# Mutating a minibinder against diadenosine tetraphosphate hydrolase

The target is diadenosine tetraphosphate hydrolase from Candidatus Uhrbacteria.

Target sequence: MYNHAPDDYVCPICLAIRGKETEQTMIKQDDIFYKDNFVVGFIGSKAVKGNEGHPLIVPFGHYENIYDLPEDVAARIIEVVIKTAKALKEVRKADGVNLIQNNEPTAGQHAFHFHLHVFPRFVGDDFEKELWRGKKINPEERVKFAKDLREWFTK

Starting binder: GEYEDTIGGLALEIELNGYEISFWKVSDTKKKPYEVIIINKENKNDVKQLFITKEELKKAKKLYRKLQ

The predicted pose of the binder on its target:
């Protein structure tokens, strides 16, 4: 409907959550902390300074944006987001949680697969300043964030 | 190999002429509910993604069985 992906777009999120990574796929299998038939949760490869290791929650199927997303899949995504937010409160001792989902390039969407950011917030962080300055972090740095959430989801 | 036809799962995986081709059921409601990922094993930056119908998947399975 309001899709912007090129006709020959190869979705890096799809590749990663199918286990079909390349050298240039930023998301790794060890980043995944939750997976069912409809929803996958993984630690984002870009970090906001002060709020590192935030989750991303995505549909298993390829839906580019919120306009393309079926309501039943959306409901399952929100169920996982609720659990993820609670996990961040317990595991990261977050003082708050922000949910951010961007649709279309003008609103900051650069990967054309629906993805909802779940950011832990902390008193005194500089989130608004740093949100747009996020930088890639190494897979080794992401593994512990993923492991801790995975353990929370499986208890 | 061939697998169960369930949403969220791999339906078929073929290795042919240096390519890895995997078929995934990704929707219950779209006209083209199967995703196909084609990877050149000698150049993993050579990747294609497309979506096909259930009928097209059946044809791919039939061809796979003939090649066994």
């Amino acid at each position: 409907m309001y899709n912007h992906a090129p006709d020959d777009y190869v979705c890096p999120i799809c590749l990663a959550i199918r286990g079909k990574e390349t050298e240039q796929t930023m998301i790794k299998q060890d980043d995944i902390f939750y997976k069912d038939n409809f929803v996958v949760g993984f630690i984002g490869s870009k970090a906001v300074k002060g709020n590192e290791g935030h989750p991303l929650i995505v549909p298993f199927g390829h839906y580019e944006n919120i306009y393309d997303l079926p309501e039943d899949v959306a409901a399952r995504i929100i169920e996982v987001v609720i659990k993820t937010a609670k996990a961040l409160k317990e595991v990261r001792k977050a003082d708050g949680v922000n949910l951010i989902q961007n649709n279309e390039p003008t609103a900051g969407q650069h990967a054309f697969h629906f993805h909802l950011h779940v950011f832990p917030r902390f008193v005194g962080d500089d989130f608004e300043k740093e949100l747009w300055r996020g930088k890639k972090i190494n897979p080794e740095e992401r593994v512990k964030f993923a492991k801790d959430l995975r353990e929370w989801f499986t208890k | 190999g061939e697998y169960e036809d369930t949403i969220g799962g791999l339906a078929l995986e073929i290795e042919l002429n240096g390519y890895e081709i995997s078929f995934w059921k990704v929707s219950d409601t779209k006209k083209k509910p199967y995703e196909v990922i084609i990877i050149n094993k000698e150049n993993k930056n050579d990747v294609k993604q497309l979506f096909i119908t259930k009928e097209e998947l059946k044809k791919a399975k039939k061809l796979y069985r003939k090649l066994q």

All structures and binding changes described here were predicted by computation, not observed in experiments.

## 1. I7S/I39T/Q49V

According to the prediction, I7S/I39T/Q49V bound far worse than the starting design, which remained the incumbent. No reliable complex emerged. Originally, binder Ile7 lay against target Phe38, Ile39 against target Lys20, and Gln49 against target Val10 while hydrogen-bonding to the neighbouring Cys11 backbone. The smaller replacements may have left these surfaces poorly covered.

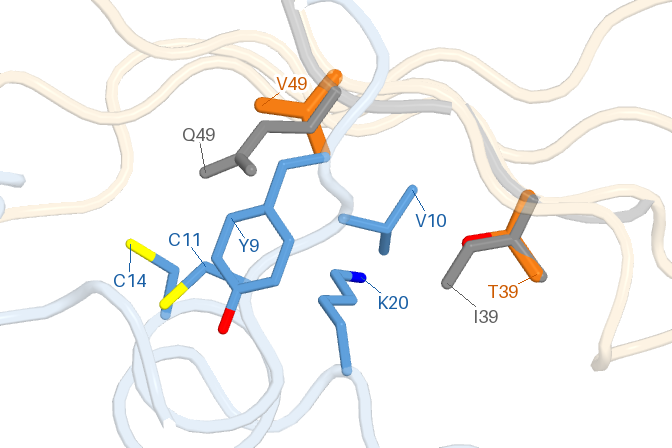
Q49V and I39T near target Val10, Cys11 and Lys20, with old side chains gray, new ones orange and target residues blue. Only one of the repeated predictions is pictured each time, with dashes for its possible hydrogen bonds; the text counts only contacts that most of the models share.

## 2. E13L/V26F/Q49E

The E13L/V26F/Q49E mutant's computed binding underperformed the incumbent's. On the binder's first strand, Leu13 could not replace glutamate's salt bridge to target Lys20. Binder Phe26 exchanged target Phe60 for Tyr63, while Glu49 kept the bond to target Cys11 but left Val10. Binder Lys30 also lost its bond to the target His62 backbone.

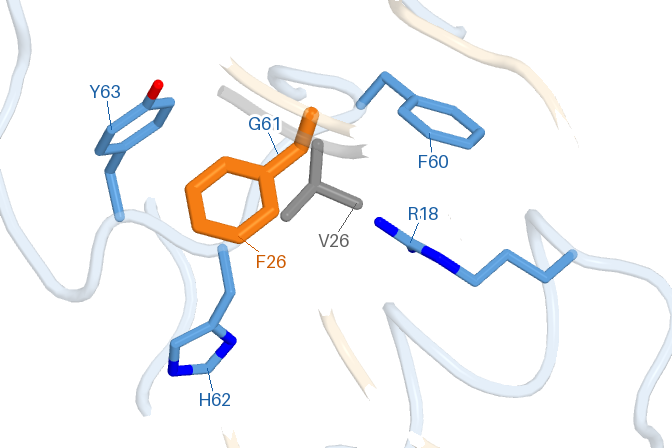
V26F beside target Phe60, Gly61 and Tyr63.

## 3. E13D/S22V/Q49K

Modelled with the target, E13D/S22V/Q49K was seemingly a far weaker binder than the incumbent. Its placement was too uncertain to assign contacts. Binder Ser22 had only grazed target Lys20, so likelier causes were shortening the acid that paired with that lysine, or introducing a charge beside hydrophobic target Val10.

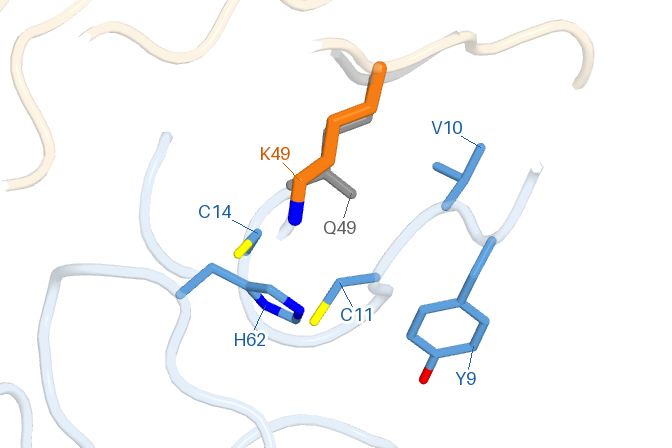
Q49K, overlaid on the incumbent's pose, near target Val10 and Cys11.

## 4. K30Q/E35R/I39A

The predicted affinity of K30Q/E35R/I39A sank far below the incumbent's. The model found no dependable arrangement. Binder Glu35 had formed a salt bridge with target Arg18, which an arginine would probably repel. The other mutations removed the binder's lysine from target His62 and Tyr63 and trimmed the side chain resting on target Lys20.

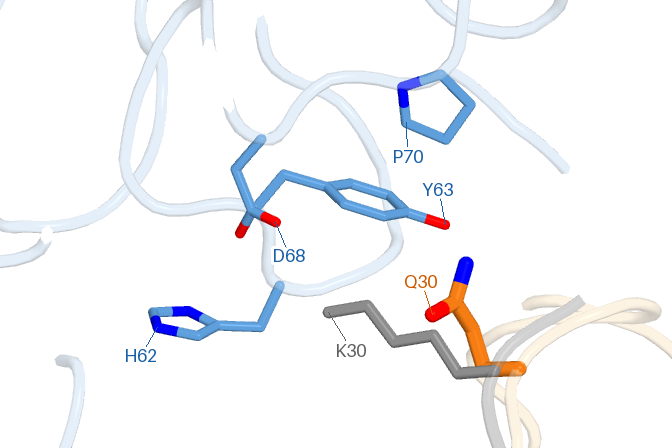
K30Q, overlaid on the incumbent's pose, near target His62, Tyr63 and Asp68.

## 5. Y3D/V26I/Q49M

In predicted binding, Y3D/V26I/Q49M made the binder superior to the incumbent, and this mutant took its place. On the binder's fourth strand, Met49 gave up glutamine's hydrogen bond but spread across target Val10, Cys11, Cys14 and Leu15. A flexible, nonpolar chain plausibly suited that hydrophobic patch. Binder Ile26 left target Phe60, stayed on Gly61 and bonded to Tyr63 through its backbone. Binder position 3 made no lasting contact before or after.

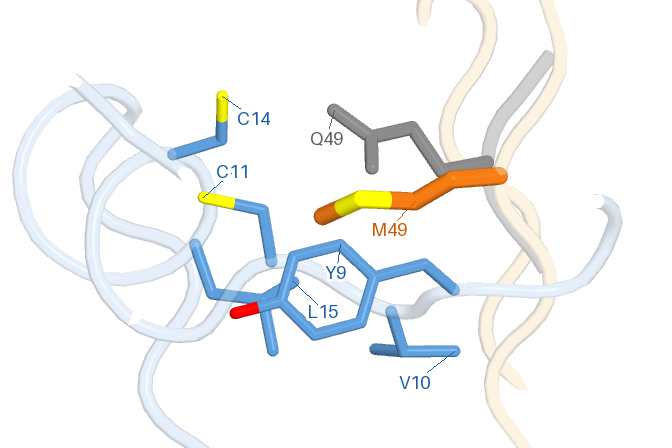
Q49M among target Val10, Cys11, Cys14 and Leu15.

## 6. E35Q/F51Y

The binder with E35Q/F51Y was expected to bind more avidly than the incumbent, and both mutations were kept. On the third strand, binder Gln35 still touched target Cys14 but met Arg18 with a hydrogen bond instead of a salt bridge. Binder Tyr51 only brushed target His62, where phenylalanine had packed. These contacts do not explain the gain, though a neutral amide may cost less to bury than an acid.

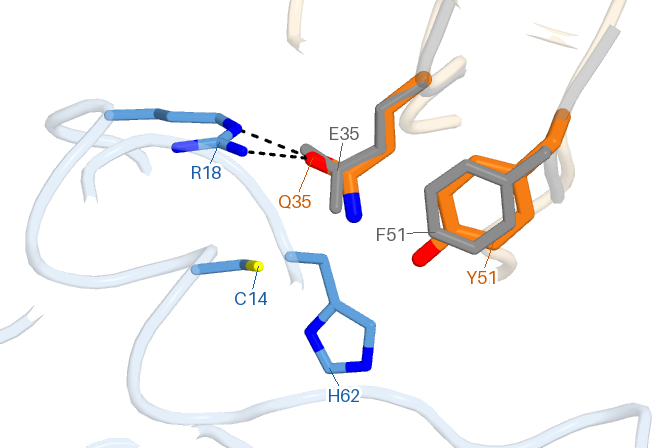
E35Q and F51Y beside target Cys14, Arg18 and His62.

## 7. G8Y/K25V/I26Y

The prediction had G8Y/K25V/I26Y binding worse than the incumbent. Binder Tyr8 covered target Asn37, Phe38 and Phe60, which glycine had scarcely reached. Binder Tyr26 gained target His62 but lost the backbone bond to Tyr63, and position 25 remained peripheral. More contact was not enough, perhaps because the rings strained the binder's loops.

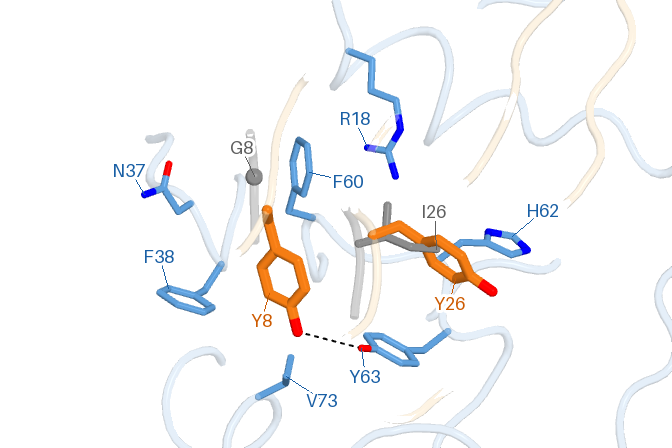
I26Y and G8Y near target Asn37, Phe38, Phe60 and His62.

## 8. I7P/K30S/Q35E

Computed binding for I7P/K30S/Q35E fell far short of the incumbent's. Binder Pro7 stayed on target Phe38, and Glu35 restored the salt bridge to target Arg18. Binder Ser30, however, lost lysine's packing on target Tyr63 and its salt bridge to Asp68. That was the clearest loss, although proline or the restored charge could also have contributed.

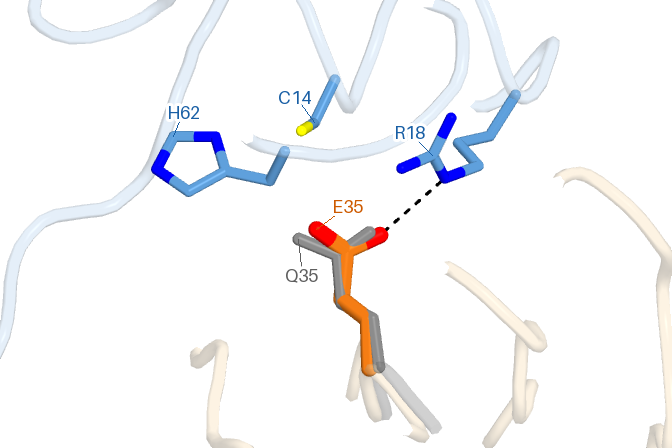
Q35E beside target Cys14, Arg18 and His62.

## 9. D5S/I7E/K44R

In the modelled complex, D5S/I7E/K44R appeared to be a stronger binder than the incumbent, which it replaced. Binder Glu7 retained isoleucine's contact with target Phe38 and added both packing and a hydrogen bond with Tyr63. Its carbon chain and polar tip seemed to suit these aromatics. Binder Gly8 also gained a backbone-to-backbone bond with target Asn37. Binder Ser5 and Arg44 only skimmed the target, while Asp28 came close to the like-charged target Asp72.

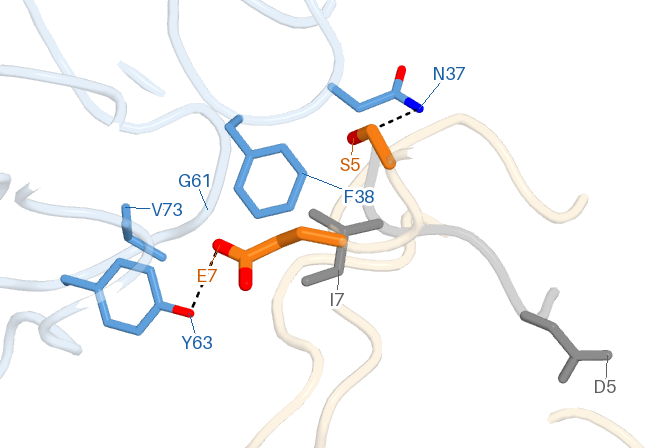
I7E and D5S near target Asn37, Phe38 and Tyr63.

## 10. E7F/W24D/M49W

The modelled affinity of E7F/W24D/M49W dropped far below the incumbent's. No trustworthy binding geometry was found. Binder Trp24, on the second strand, had covered target Arg18 and Phe60, a span aspartate could hardly match. Phenylalanine at binder position 7 could not hydrogen-bond to target Tyr63, and tryptophan at 49 may have crowded the target's Val10 patch.

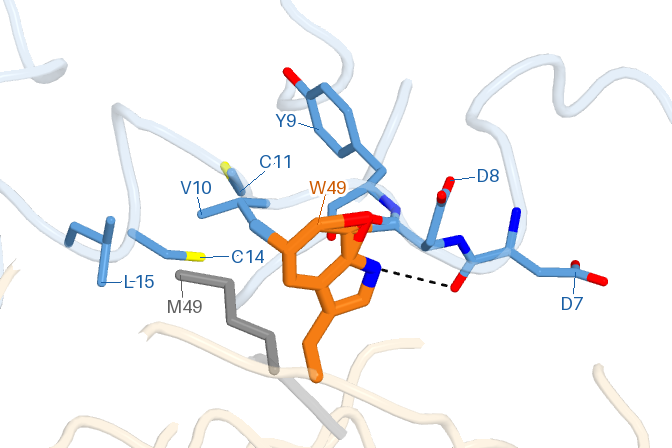
M49W near target Val10, Cys11, Cys14 and Leu15.

## 11. E13D/I26T/D28M

For predicted binding, E13D/I26T/D28M left the binder far inferior to the incumbent. Binder Asp13 kept its charge but lost the salt bridge to target Lys20, suggesting that reach mattered. Binder Thr26 made a backbone bond to target Tyr63 but no longer rested on Gly61, and Ser27 lost its own bond to that tyrosine. Removing the binder's acid near target Asp72 did not compensate.

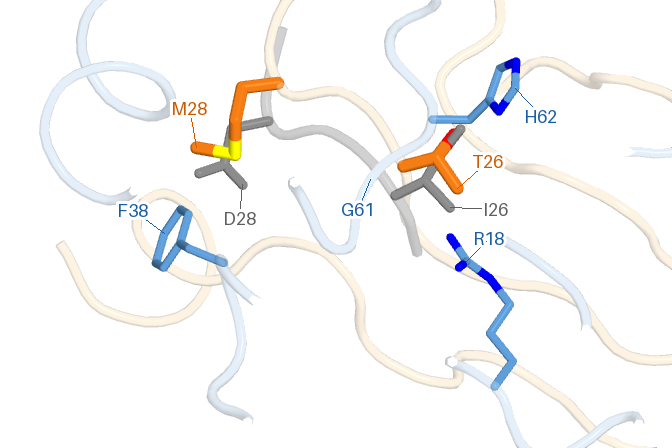
I26T and D28M near target Phe38, Gly61 and His62.

## 12. T6S/E13G/N45L

With T6S/E13G/N45L, the binder was expected to hold the target far less avidly than the incumbent. Binder Leu45 gained packing on target Gln24, and position 6 stayed marginal. Binder Gly13 lost the salt bridge to target Lys20 and may also have loosened its strand, since glycine generally destabilizes sheets.

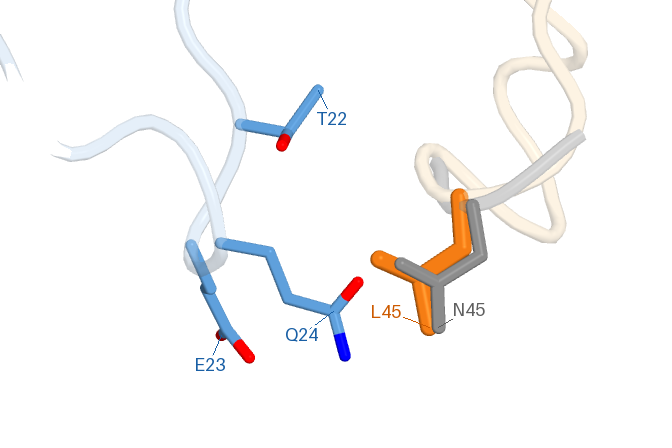
N45L beside target Thr22, Glu23 and Gln24.

## 13. E7Q/R44M

By the model's estimate, E7Q/R44M bound worse than the incumbent. Binder Gln7 preserved the contact with target Phe38 and the hydrogen bond to Tyr63, but no longer packed against that tyrosine. Binder Met44 settled on target Thr22, which arginine had only grazed. Either lost charge might have mattered, as the contact changes were modest.

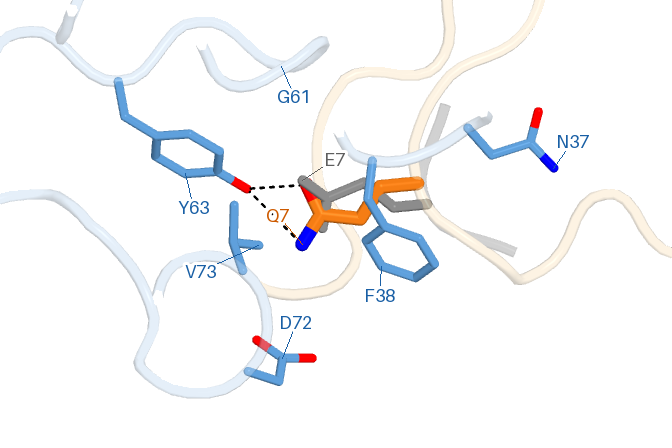
E7Q near target Phe38 and Tyr63.

## 14. E13D/E20K/I26K

The E13D/E20K/I26K mutant trailed the incumbent badly in computed binding. Its position on the target was unresolved. Near target Lys20, one binder acid was shortened and another became a potentially repulsive lysine. Binder Lys26 also put a charge where isoleucine had lain against target Gly61.

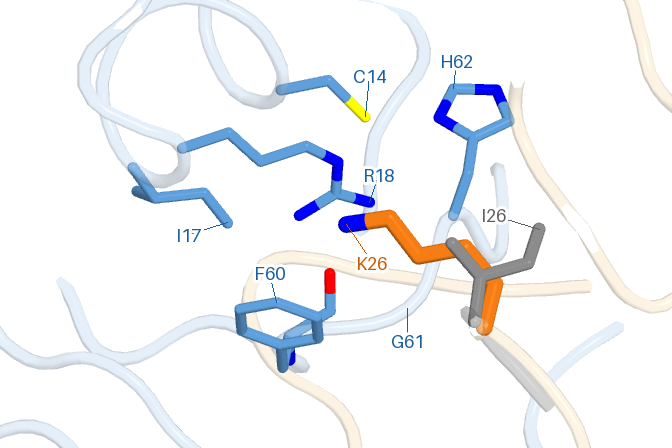
I26K, overlaid on the incumbent's pose, near target Arg18, Phe60 and Gly61.

## 15. S5A/K30Q/Q35M

As modelled, S5A/K30Q/Q35M seemed a much weaker binder than the incumbent. Binder Gln30 kept the bond to the target His62 backbone but lost Tyr63 and the Asp68 salt bridge. Binder Met35 traded its hydrogen bond with target Arg18 for packing on His62. Binder Ala5, Glu7 and Gly8 lost contacts around target Asn37 and Phe38. Added nonpolar contact apparently could not offset these losses.

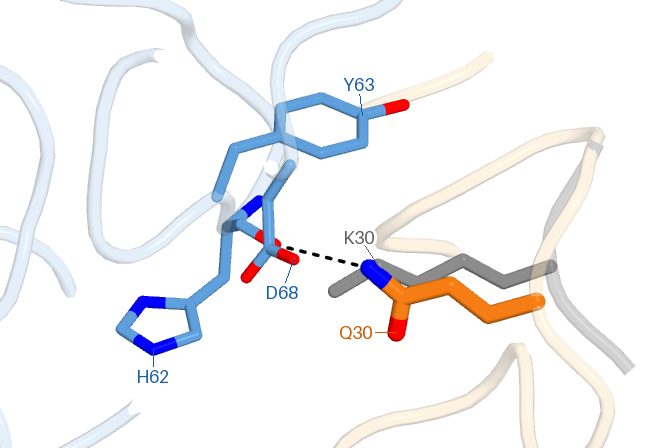
K30Q near target His62, Tyr63 and Asp68.

## 16. E7L/Q35E/R44K

The estimated affinity of E7L/Q35E/R44K fell far beneath the incumbent's. Binder Leu7 held target Phe38 but lost Tyr63, and Gly8 lost its bond to target Asn37. Binder Lys44 rested on target Thr22. Binder Glu35 regained the salt bridge to target Arg18, which again failed to rescue a mutant.

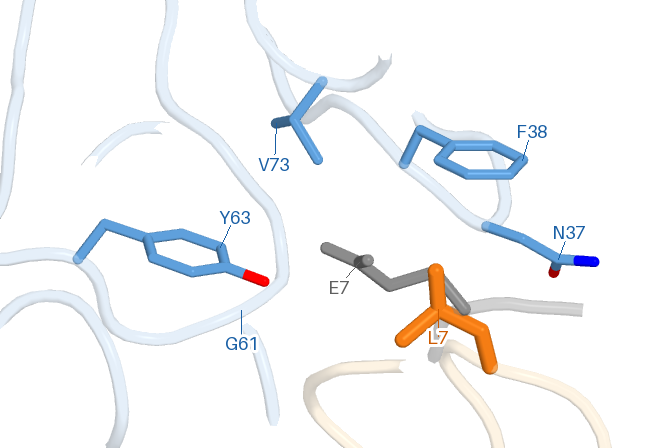
E7L near target Asn37, Phe38 and Tyr63.

## What the predictions favor

The best design was mutant 9, which carried Y3D/D5S/I7E/V26I/E35Q/K44R/Q49M/F51Y. It was predicted to bind far better than the starting design, with a confidently modelled interface.

Final binder: GEDESTEGGLALEIELNGYEISFWKISDTKKKPYQVIIINKENRNDVKMLYITKEELKKAKKLYRKLQ

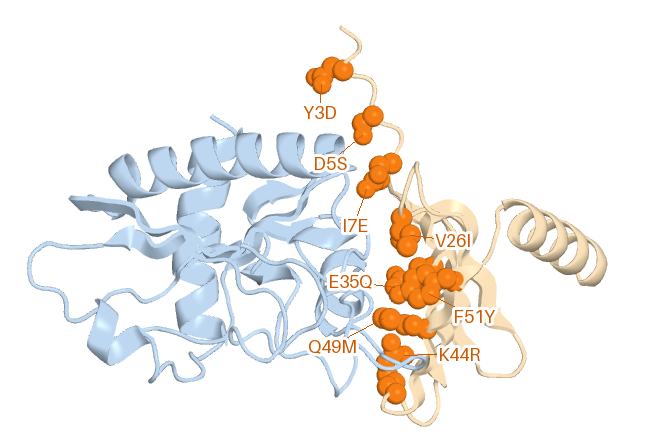
The final complex, with the target pale blue, the binder pale orange and the mutated side chains as orange spheres.

Because mutations always came in groups, each preference remains an inference. The predictions favored flexible, nonpolar Met49 on the binder against target Val10, Cys11 and Leu15, flanked by binder Ile37 and Val47. They also favored binder Ile26 on target Gly61, and retained Trp24 across target Arg18 and Phe60, and Ile39 on target Lys20.

Among polar contacts, they favored long side chains: binder Glu13 for target Lys20, Lys30 for target His62, Tyr63 and Asp68, and Glu7 for target Phe38 and Tyr63. Neutral binder Gln35 appeared to suit target Arg18 better than an acid did, and Gly8 supplied a backbone bond to target Asn37.

The changes to avoid, according to the model, were shortening or neutralizing binder Glu13 or Lys30, putting charge or a bulky ring at binder position 26 or 49, and placing positive residues opposite target Arg18 or Lys20.